The target was sigma-70, the subunit that directs bacterial RNA polymerase to promoters. The sequence used here may be only part of it.

Target: MEITKKEITLQIKNAKEGSQTAFNILLDFYWSDVYRFQLKRIKNEYEAEDITIETFSKAFDKIKIFNDDYEFGTWLITISKNIQIDKSRKKNASIHSQSSDASDEQVKRIPDDAPTPEDKLITKQNLAELLHFIKQLKPHYQDVINLRYFQEMSYLEISKELKEPLNNVKIRLLRARKLLAEIITQNHRD

Starting binder: MSEEERERRYRRGMAIRFLLMLAVLDAKLDFKEAGLGDEGEVKEAIRRAEEALKRLTRAIRKVR

Computed backbone of the complex, before any changes:
């Protein structure tokens, strides 16, 4: 449903005060705008999603300094532009230093019957049902779900494993959970 | 209610249940990180949440 300017302003205020719920609402509302903007520039869905994740990660860190006299969407787009420029510079430097390219790193496959401790009986039974839906996610969402829920890693451990900022991990997991719910609610995976 | 409407309700219930399951697992992992994973009352509360998820799953499967 459409969100009014007054509701957006309230959610920005609440997010500045630390409300995760308010930030999630802003993320859901603006996700497509940032993603489509970057997709038009880059023409690569994986890279556009990666930049979008990082945009919201940085926006979460910097929301207290956002000036309410400006449009929040425009502010997000500005952040995303800076991220894209920085990634382009790193890509050029990587050509010189040989990339240990994380984008070529395969998402670890989620085992059909992932090992779990005995005190996780309910998660073990639910894992088989969930695995069917998880495999429909893009690889970098599958990867963070596997590390978090099947290997039971902390956000910090995942951050170190993937060599990504902590907030990037949190945003990626948030997005992965939302996409997973959407896949499950669709009839017959259509 | 049509068969298709019953199936849509069931899938929405399953999605909610999976989100709750992940939230409980997140809490369990976060308590462990905070050094509270072995506290008896915290462990018992998590166990009760896991039992409630089992009951919820059975209830949702019967809605179909």
């Amino acid at each position: 449903m459409e969100i009014t300017k007054k509701e957006i302003t309230l959610q920005i205020k609440n997010a500045k005060e630390g409300s995760q719920t308010a930030f999630n609402i802003l993320l859901d509302f603006y996700w497509s705008d940032v993603y489509r903007f970057q997709l038009k520039r880059i023409k690569n869905e994986y890279e556009a999603e990666d930049i979008t994740i990082e945009t919201f990660s940085k926006a979460f860190d910097k929301i207290k300094i956002f000036n309410d006299d400006y449009e929040f969407g425009t502010w997000l787009i500005t952040i995303s532009k800076n991220i894209q420029i920085d990634k382009s510079r790193k890509k050029n430097a990587s050509i010189h230093s040989q990339s240990s390219d994380a984008s070529d790193e395969q998402v670890k496959r989620i085992p059909d019957d992932a090992p779990t401790p005995e005190d996780k009986l309910i998660t073990k039974q639910n894992l088989a049902e969930l695995l069917h839906f998880i495999k429909q996610l893009k690889p970098h969402y599958q990867d963070v779900i596997n590390l978090r829920y099947f290997q039971e890693m902390s956000y910090l451990e995942i951050s170190k494993e993937l060599k990504e900022p902590l907030n990037n991990v949190k945003i990626r997991l948030l997005r992965a959970r939302k996409l997973l719910a959407e896949i499950i609610t669709q009839n017959h995976r259509d | 209610m049509s068969e298709e409407e019953r199936e849509r309700r069931y899938r929405r219930g399953m999605a909610i249940r999976f989100l709750l399951m992940l939230a409980v697992l997140d809490a369990k992992l976060d308590f462990k990180e905070a050094g509270l994973g072995d506290e008896g009352e915290v462990k018992e509360a998590i166990r009760r949440a896991e039992e409630a998820l089992k009951r919820l799953t059975r209830a949702i499967r019967k809605v179909r």

The site was mostly helical, with hydrophobic target residues (Leu130, Tyr149, Ile184) flanked by charged ones (Glu129, Arg148, Arg177). The binder, a 64-residue minibinder with two helices, initially met it mainly through helix 1. All structures were modelled, and every verdict on binding was a prediction drawn from them, never a measurement.

Each step made substitutions in the running best and was compared with it. They were carried forward only if the variant ranked higher.

## Step 1: A15Y+M21Y+L22I

On binder helix 1, Ala15 sat against target Ala181 and Ile184, Met21 against Asn126, and Leu22 against Tyr149 and Arg177. The variant ranked far below the starting design and could not be placed reliably. Tyrosine may have been too bulky for alanine's close fit, though any of the substitutions could have been responsible.

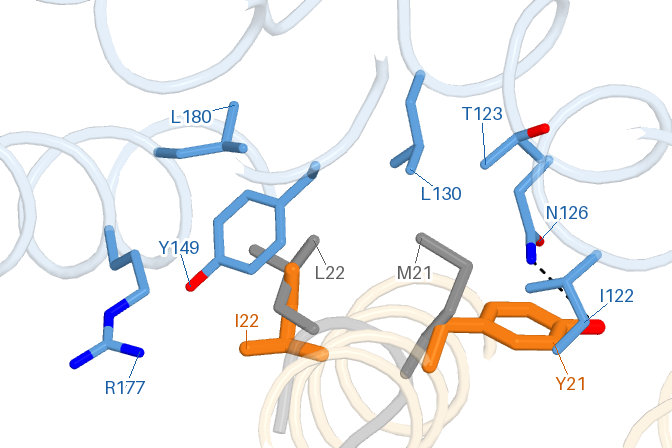
M21Y and L22I near target Asn126, Tyr149 and Arg177, with old side chains gray, new ones orange and target residues blue. Here and below, any dashes link polar atoms that lie close in one sampled model; some don't hold up in repeat predictions, and the text doesn't count them.

## Step 2: K54F+R61N

On helix 2, Lys54 grazed target Leu121, and Arg61 formed a salt bridge with Glu129. Predicted affinity was lower. The binder shifted, and its Leu19 left target Arg177. Phe54 rested on Asp119 and Ile122, while Asn61 only brushed Ile122. The new packing probably did not repay the lost salt bridge.

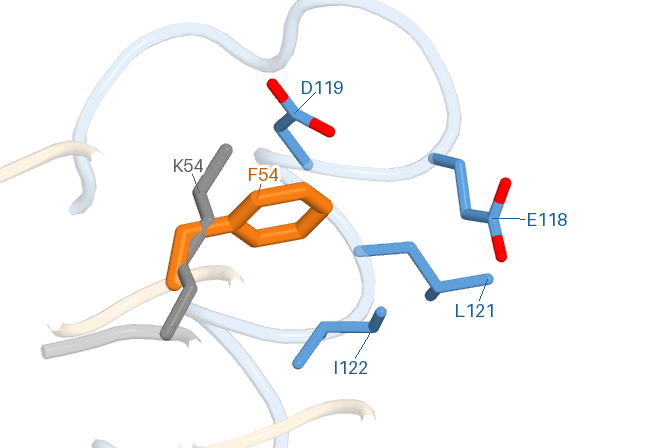
K54F with target Asp119, Leu121 and Ile122.

## Step 3: R17K+D30N+E33R

On helix 1, Arg17 hydrogen-bonded to target Asn126 and paired with Glu129, Asp30 paired with Arg148, and Glu33 skimmed Ser154. This scored far below the running best, with no dependable binding mode. Removing two negative charges and adding a positive one plausibly suited the Arg148 region poorly.

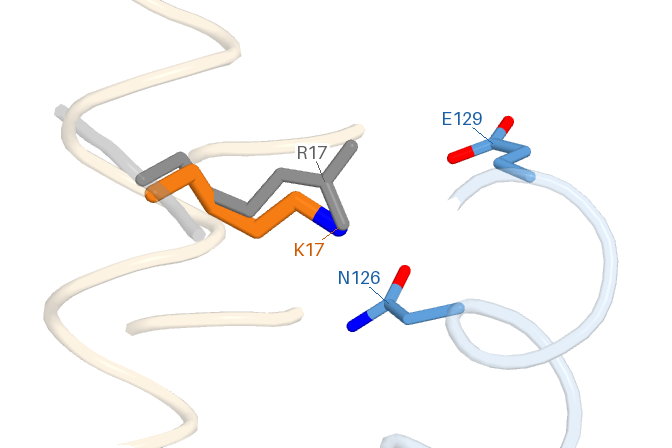
R17K overlaid with target Asn126 and Glu129.

## Step 4: L19M+L22M+L29K

These helix 1 leucines all touched the target: Leu19 at Arg177 and Ala181, Leu22 at Tyr149 and Arg177, and Leu29 at Arg148 and Glu152. The result ranked much worse, and its placement was uncertain. Flexible methionines may have fitted less snugly, and Lys29 could have been repelled by Arg148.

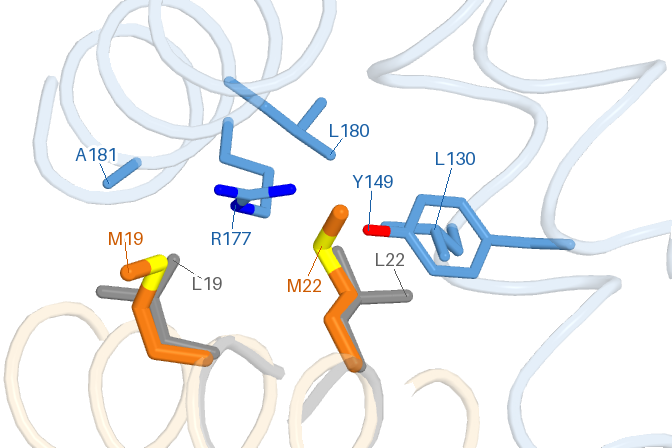
L22M and L19M overlaid with target Tyr149, Arg177 and Ala181.

## Step 5: F18Y+L29E+E50F

Phe18 lay against target Leu130 and Ile184, Leu29 against Arg148 and Glu152, and helix 2's Glu50 against Ile122. Predicted affinity was far lower, with no trustworthy complex. One possible cost was pushing tyrosine's hydroxyl into a hydrophobic patch with no hydrogen-bond partner.

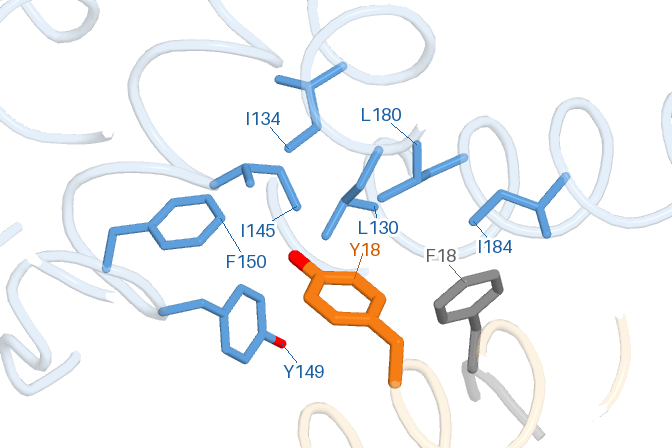
F18Y among target Leu130, Leu180 and Ile184.

## Step 6: L29E+D30I+K54W

Leu29 leaned on target Arg148 and Glu152, Asp30 bridged to Arg148, and Lys54 just reached Leu121. The combination ranked far lower and gave no credible docked structure. Isoleucine could not keep the salt bridge, and glutamate at 29 may have been unwelcome beside Glu152.

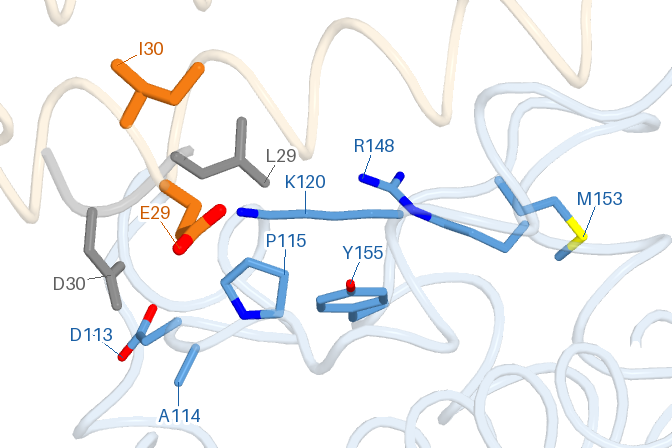
L29E and D30I with target Arg148, Met153 and Tyr155.

## Step 7: L22F+K62R

Leu22 contacted target Tyr149 and Arg177, while Lys62, late in helix 2, had no lasting partner. The pair scored above the starting design and became the running best.

Phe22 kept leucine's partners and also reached target Leu130 and Leu180. Binder Met21 and Leu25 gained contacts with target Ile122 and Leu121, respectively. Arg62 stayed unengaged, so the likelier explanation was the larger ring filling a hydrophobic recess, although it was not tested alone.

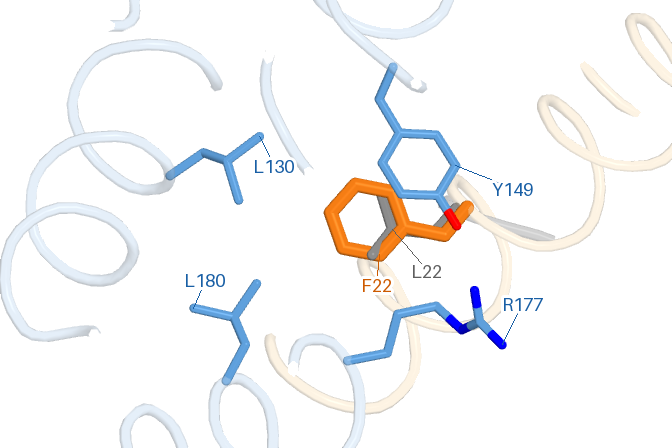
L22F with target Leu130, Tyr149, Arg177 and Leu180.

## Step 8: K32R+E33D+T57D

Lys32 on helix 1 and Thr57 on helix 2 had no persistent target contact, and Glu33 grazed Ser154 and Leu156. Predicted affinity was higher, so all three substitutions were kept.

Arg32 hydrogen-bonded to the backbone of target Glu152, Asp33 settled against Ser154, and Asp57 brushed Asn126. Arginine's broad guanidinium group is well suited to backbone carbonyls and may have secured this edge of the interface.

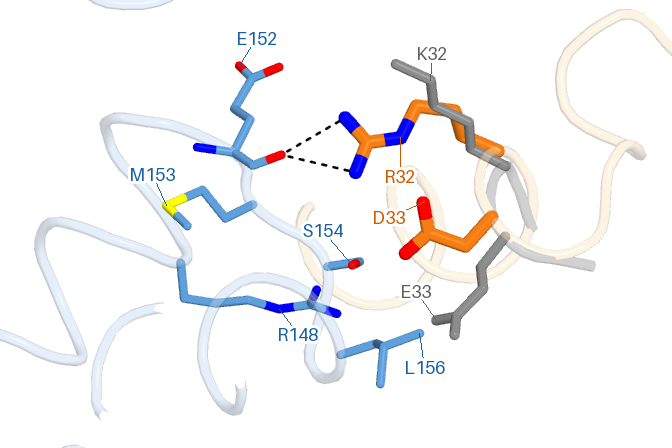
E33D and K32R beside target Glu152, Ser154 and Leu156.

## Step 9: L19D+K54R

Leu19 rested on target Arg177 and Ala181, and Lys54 now lay against Lys120. This variant ranked better and took over as the running best.

Asp19 made a salt bridge and a backbone hydrogen bond with target Arg177. Arg54 hydrogen-bonded to the backbone of Asp113 and lay along Pro115 and Asp119. Binder Arg47 also paired with Asp113, while binder Arg17 lost its bonds to Asn126 and Glu129. Each new side chain faced opposite charge, so either or both could have helped.

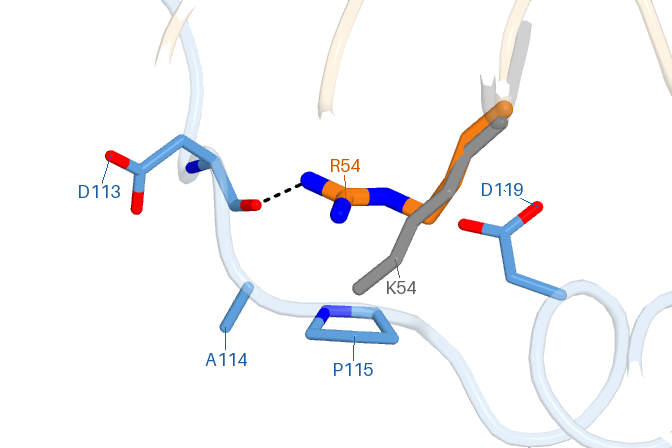
K54R overlaid with target Asp113, Pro115 and Asp119.

## Step 10: L25M+E51K

Leu25 on helix 1 touched target Tyr149, and Glu51 on helix 2 sat near the like-charged Asp113. The ranking was about unchanged, so neither was kept. Met25 preserved the tyrosine contact, and Lys51 only skimmed Asp113. Relieving that apparent repulsion brought no clear net benefit.

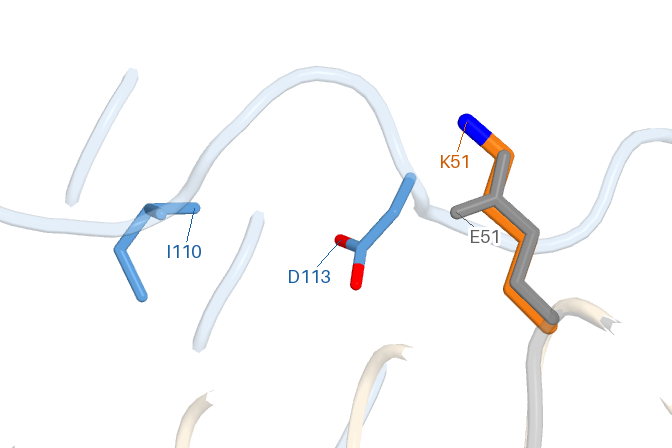
E51K near target Ile110 and Asp113.

## Step 11: F22A+D26A

Phe22 nestled among target Leu130, Tyr149, Arg177 and Leu180. One turn along, Asp26 bridged Arg148 and Arg177 and hydrogen-bonded to Tyr149. The double alanine ranked far worse. The binder sat differently, with Ala22 on target Leu131 and Ala26 grazing Leu127. Together, the ring and carboxylate seemed to have anchored helix 1.

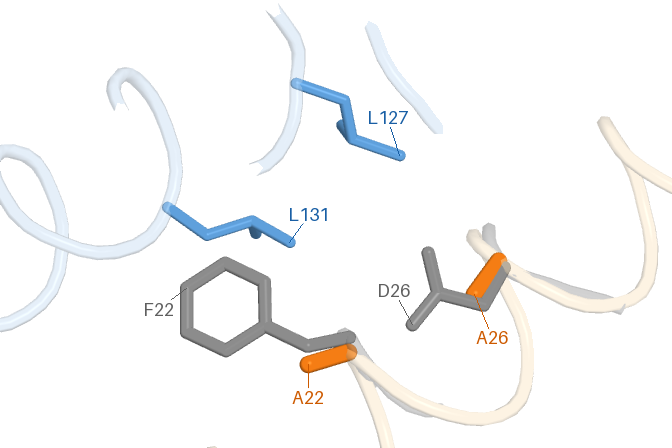
F22A and D26A overlaid with target Leu127 and Leu131.

## Step 12: D26M+R32I+R47K

Asp26 held target Arg148, Tyr149 and Arg177, Arg32 bonded to Glu152's backbone, and Arg47 on helix 2 paired with Asp113. The variant scored far below the running best and lacked a convincing placement. Methionine could not balance the flanking arginines, and isoleucine could not donate a side-chain hydrogen bond, so both were suspects.

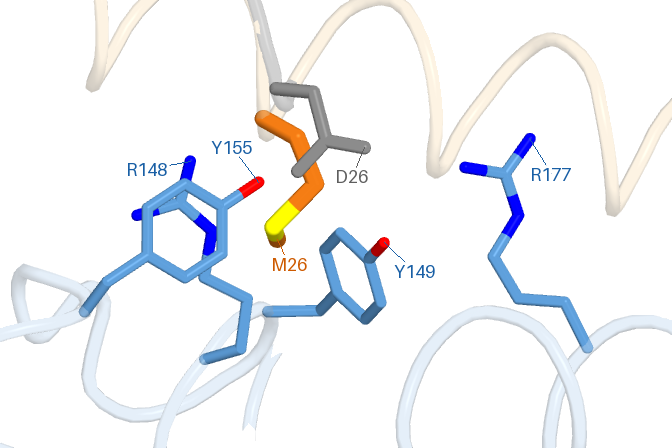
D26M overlaid with target Arg148, Tyr149 and Arg177.

## Step 13: A23T+I46L

Ala23 on helix 1 just reached target Arg177, and Ile46 on helix 2 had no regular partner. Predicted affinity was essentially the same, and the running best stood. Thr23 hydrogen-bonded to Arg177, Leu46 stayed clear, and binder Arg32 came near target Lys40, a like charge. The extra bond perhaps added little because binder Asp19 and Asp26 already engaged Arg177.

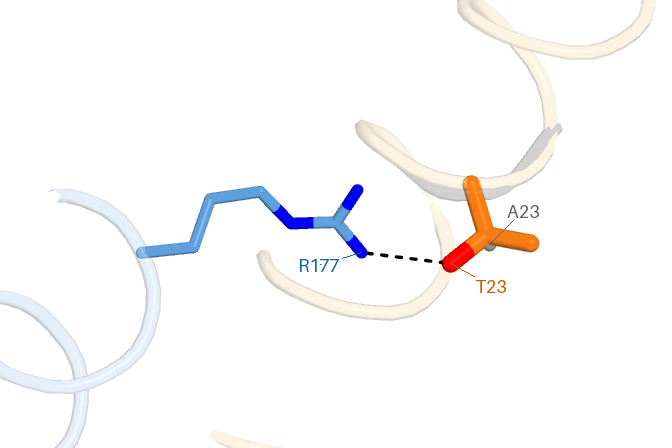
A23T beside target Arg177.

## Step 14: L20A+R32K+R54K

Leu20 on helix 1 made no sustained target contact, while Arg32 and Arg54 bonded to the backbones of target Glu152 and Asp113, respectively. The design ranked lower. Ala20 touched nothing consistently, and neither lysine kept its backbone bond. Binder Arg47 and Arg58 also lost their salt bridges to target Asp113 and Asp119. Since charge was conserved, arginine's reach and hydrogen-bonding geometry probably mattered.

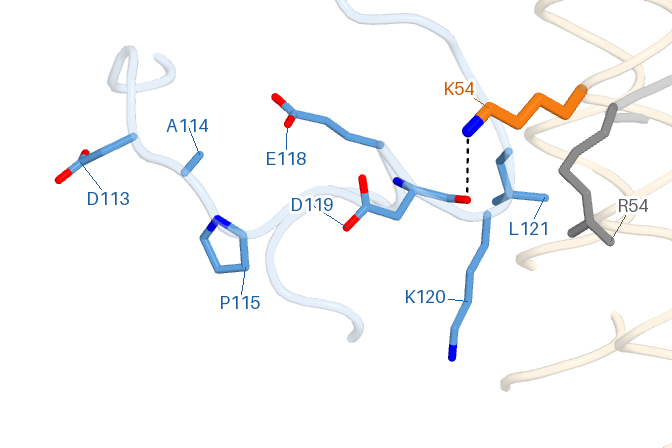
R54K with target Asp113, Pro115, Asp119 and Lys120.

## Step 15: D19Y+D57T

Asp19 paired with target Arg177, and Asp57 by now rested on Ile122 and hydrogen-bonded to Asn126. Predicted affinity came out lower. Tyr19 found no stable partner, Thr57 only brushed Asn126, and binder Arg47 lost target Asp113. Binder Arg17 regained its bond to Asn126, apparently too little to replace the polar contacts given up.

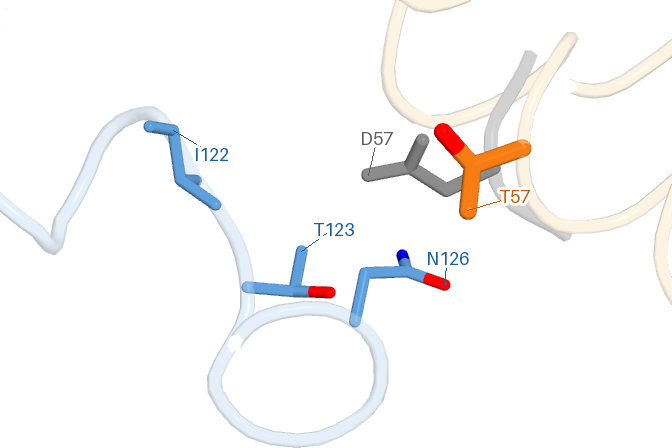
D57T with target Ile122, Thr123 and Asn126.

## Step 16: E44D+D57W

On helix 2, Glu44 had no enduring target contact, and Asp57 met Ile122 and Asn126. This pair scored below the running best. Asp44 remained unengaged and Trp57 kept both partners, including the hydrogen bond, so local contacts did not explain the drop. The bulky ring may have nudged the helix, since binder Arg54 lost target Pro115 and binder Arg64 lost Glu129.

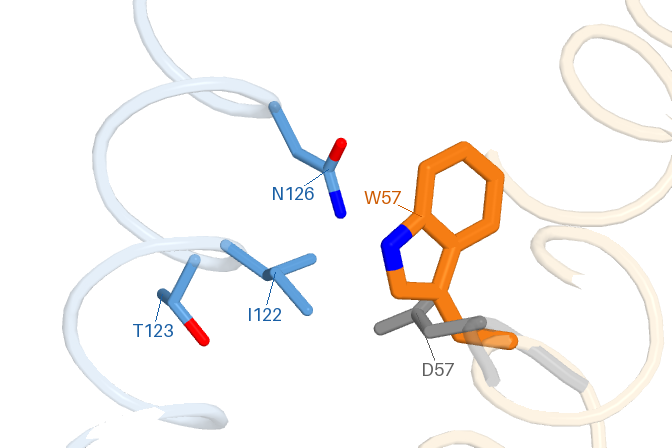
D57W with target Ile122, Thr123 and Asn126.

## Step 17: R17Y+R32M

Arg17 now only skimmed target Asn126, while Arg32 bonded to Glu152's backbone. The variant ranked worse. Tyr17 made glancing contact with Leu121 and Asn126, and Met32 made none that lasted. Binder Met21 and Val24 gained packing around target Leu121, but this seemingly did not offset the lost backbone bond and binder Arg47's lost bridge to Asp113.

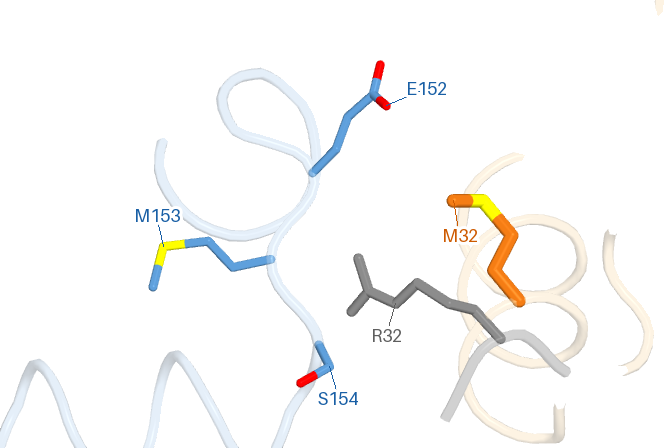
R32M near target Glu152, Met153 and Ser154.

## Step 18: F18K+R32E

Phe18 lay against target Asn126, Leu130 and Ile184, and Arg32 held Glu152's backbone. Predicted affinity was much lower. The binder adopted another placement, with Lys18 paired to the target's Asp33 and Glu32 unengaged. The original site probably disfavored both a positive charge in its hydrophobic patch and a negative one beside Glu152.

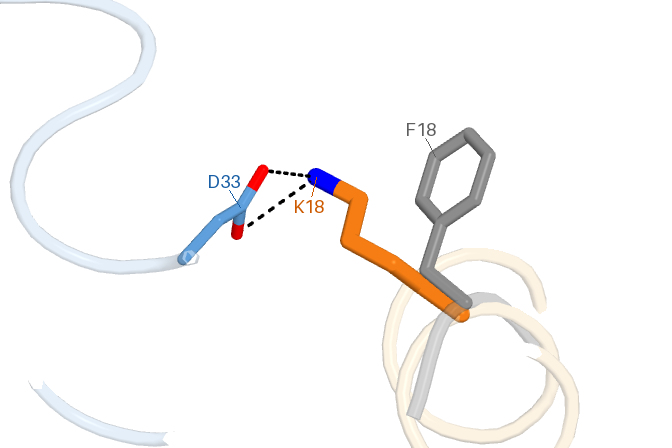
F18K overlaid with the target's Asp33.

## What the predictions favored

The best design overall came from step 9 and carried L19D+L22F+K32R+E33D+K54R+T57D+K62R. It ranked far higher than the start, with a confidently modelled interface.

Final binder: MSEEERERRYRRGMAIRFDLMFAVLDAKLDFRDAGLGDEGEVKEAIRRAEEALRRLDRAIRRVR

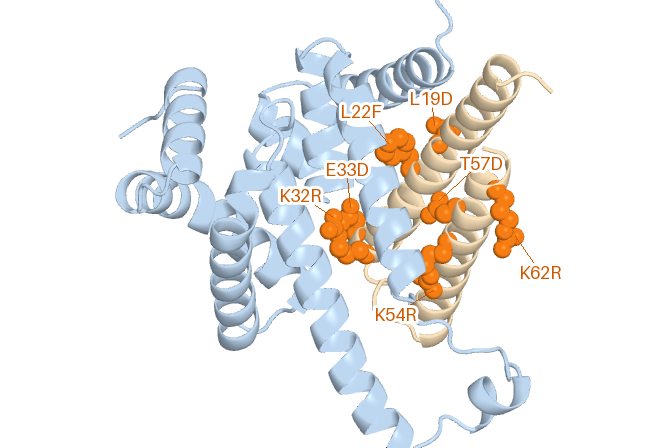
The final complex, with the target pale blue, the binder pale orange and side chains that differ from the start as orange spheres.

Because substitutions always came in groups, single-position preferences remained inferences. On helix 1, the predictions favored a hydrophobic center: binder Phe18 and Phe22 over target Leu130, Leu180 and Ile184, a small residue at 15, and nonpolar side chains at 25 and 29. Beside it, they favored aspartates at binder 19, 26 and 30 facing target Arg177 and Arg148, and arginine at 32 reaching Glu152's backbone.

On helix 2, they favored binder arginines at 47, 54 and 58 along the target's acidic Asp113 to Asp119 stretch, with Asp57 and Arg61 meeting target Asn126. Binder positions 23, 46 and 51 looked tolerant.

The changes to avoid, as modelled, were polar or charged groups at binder 18, removing the ring at 22, neutralizing the aspartates, adding bulk at 15 or 57, and replacing the backbone-binding arginines, even with lysine.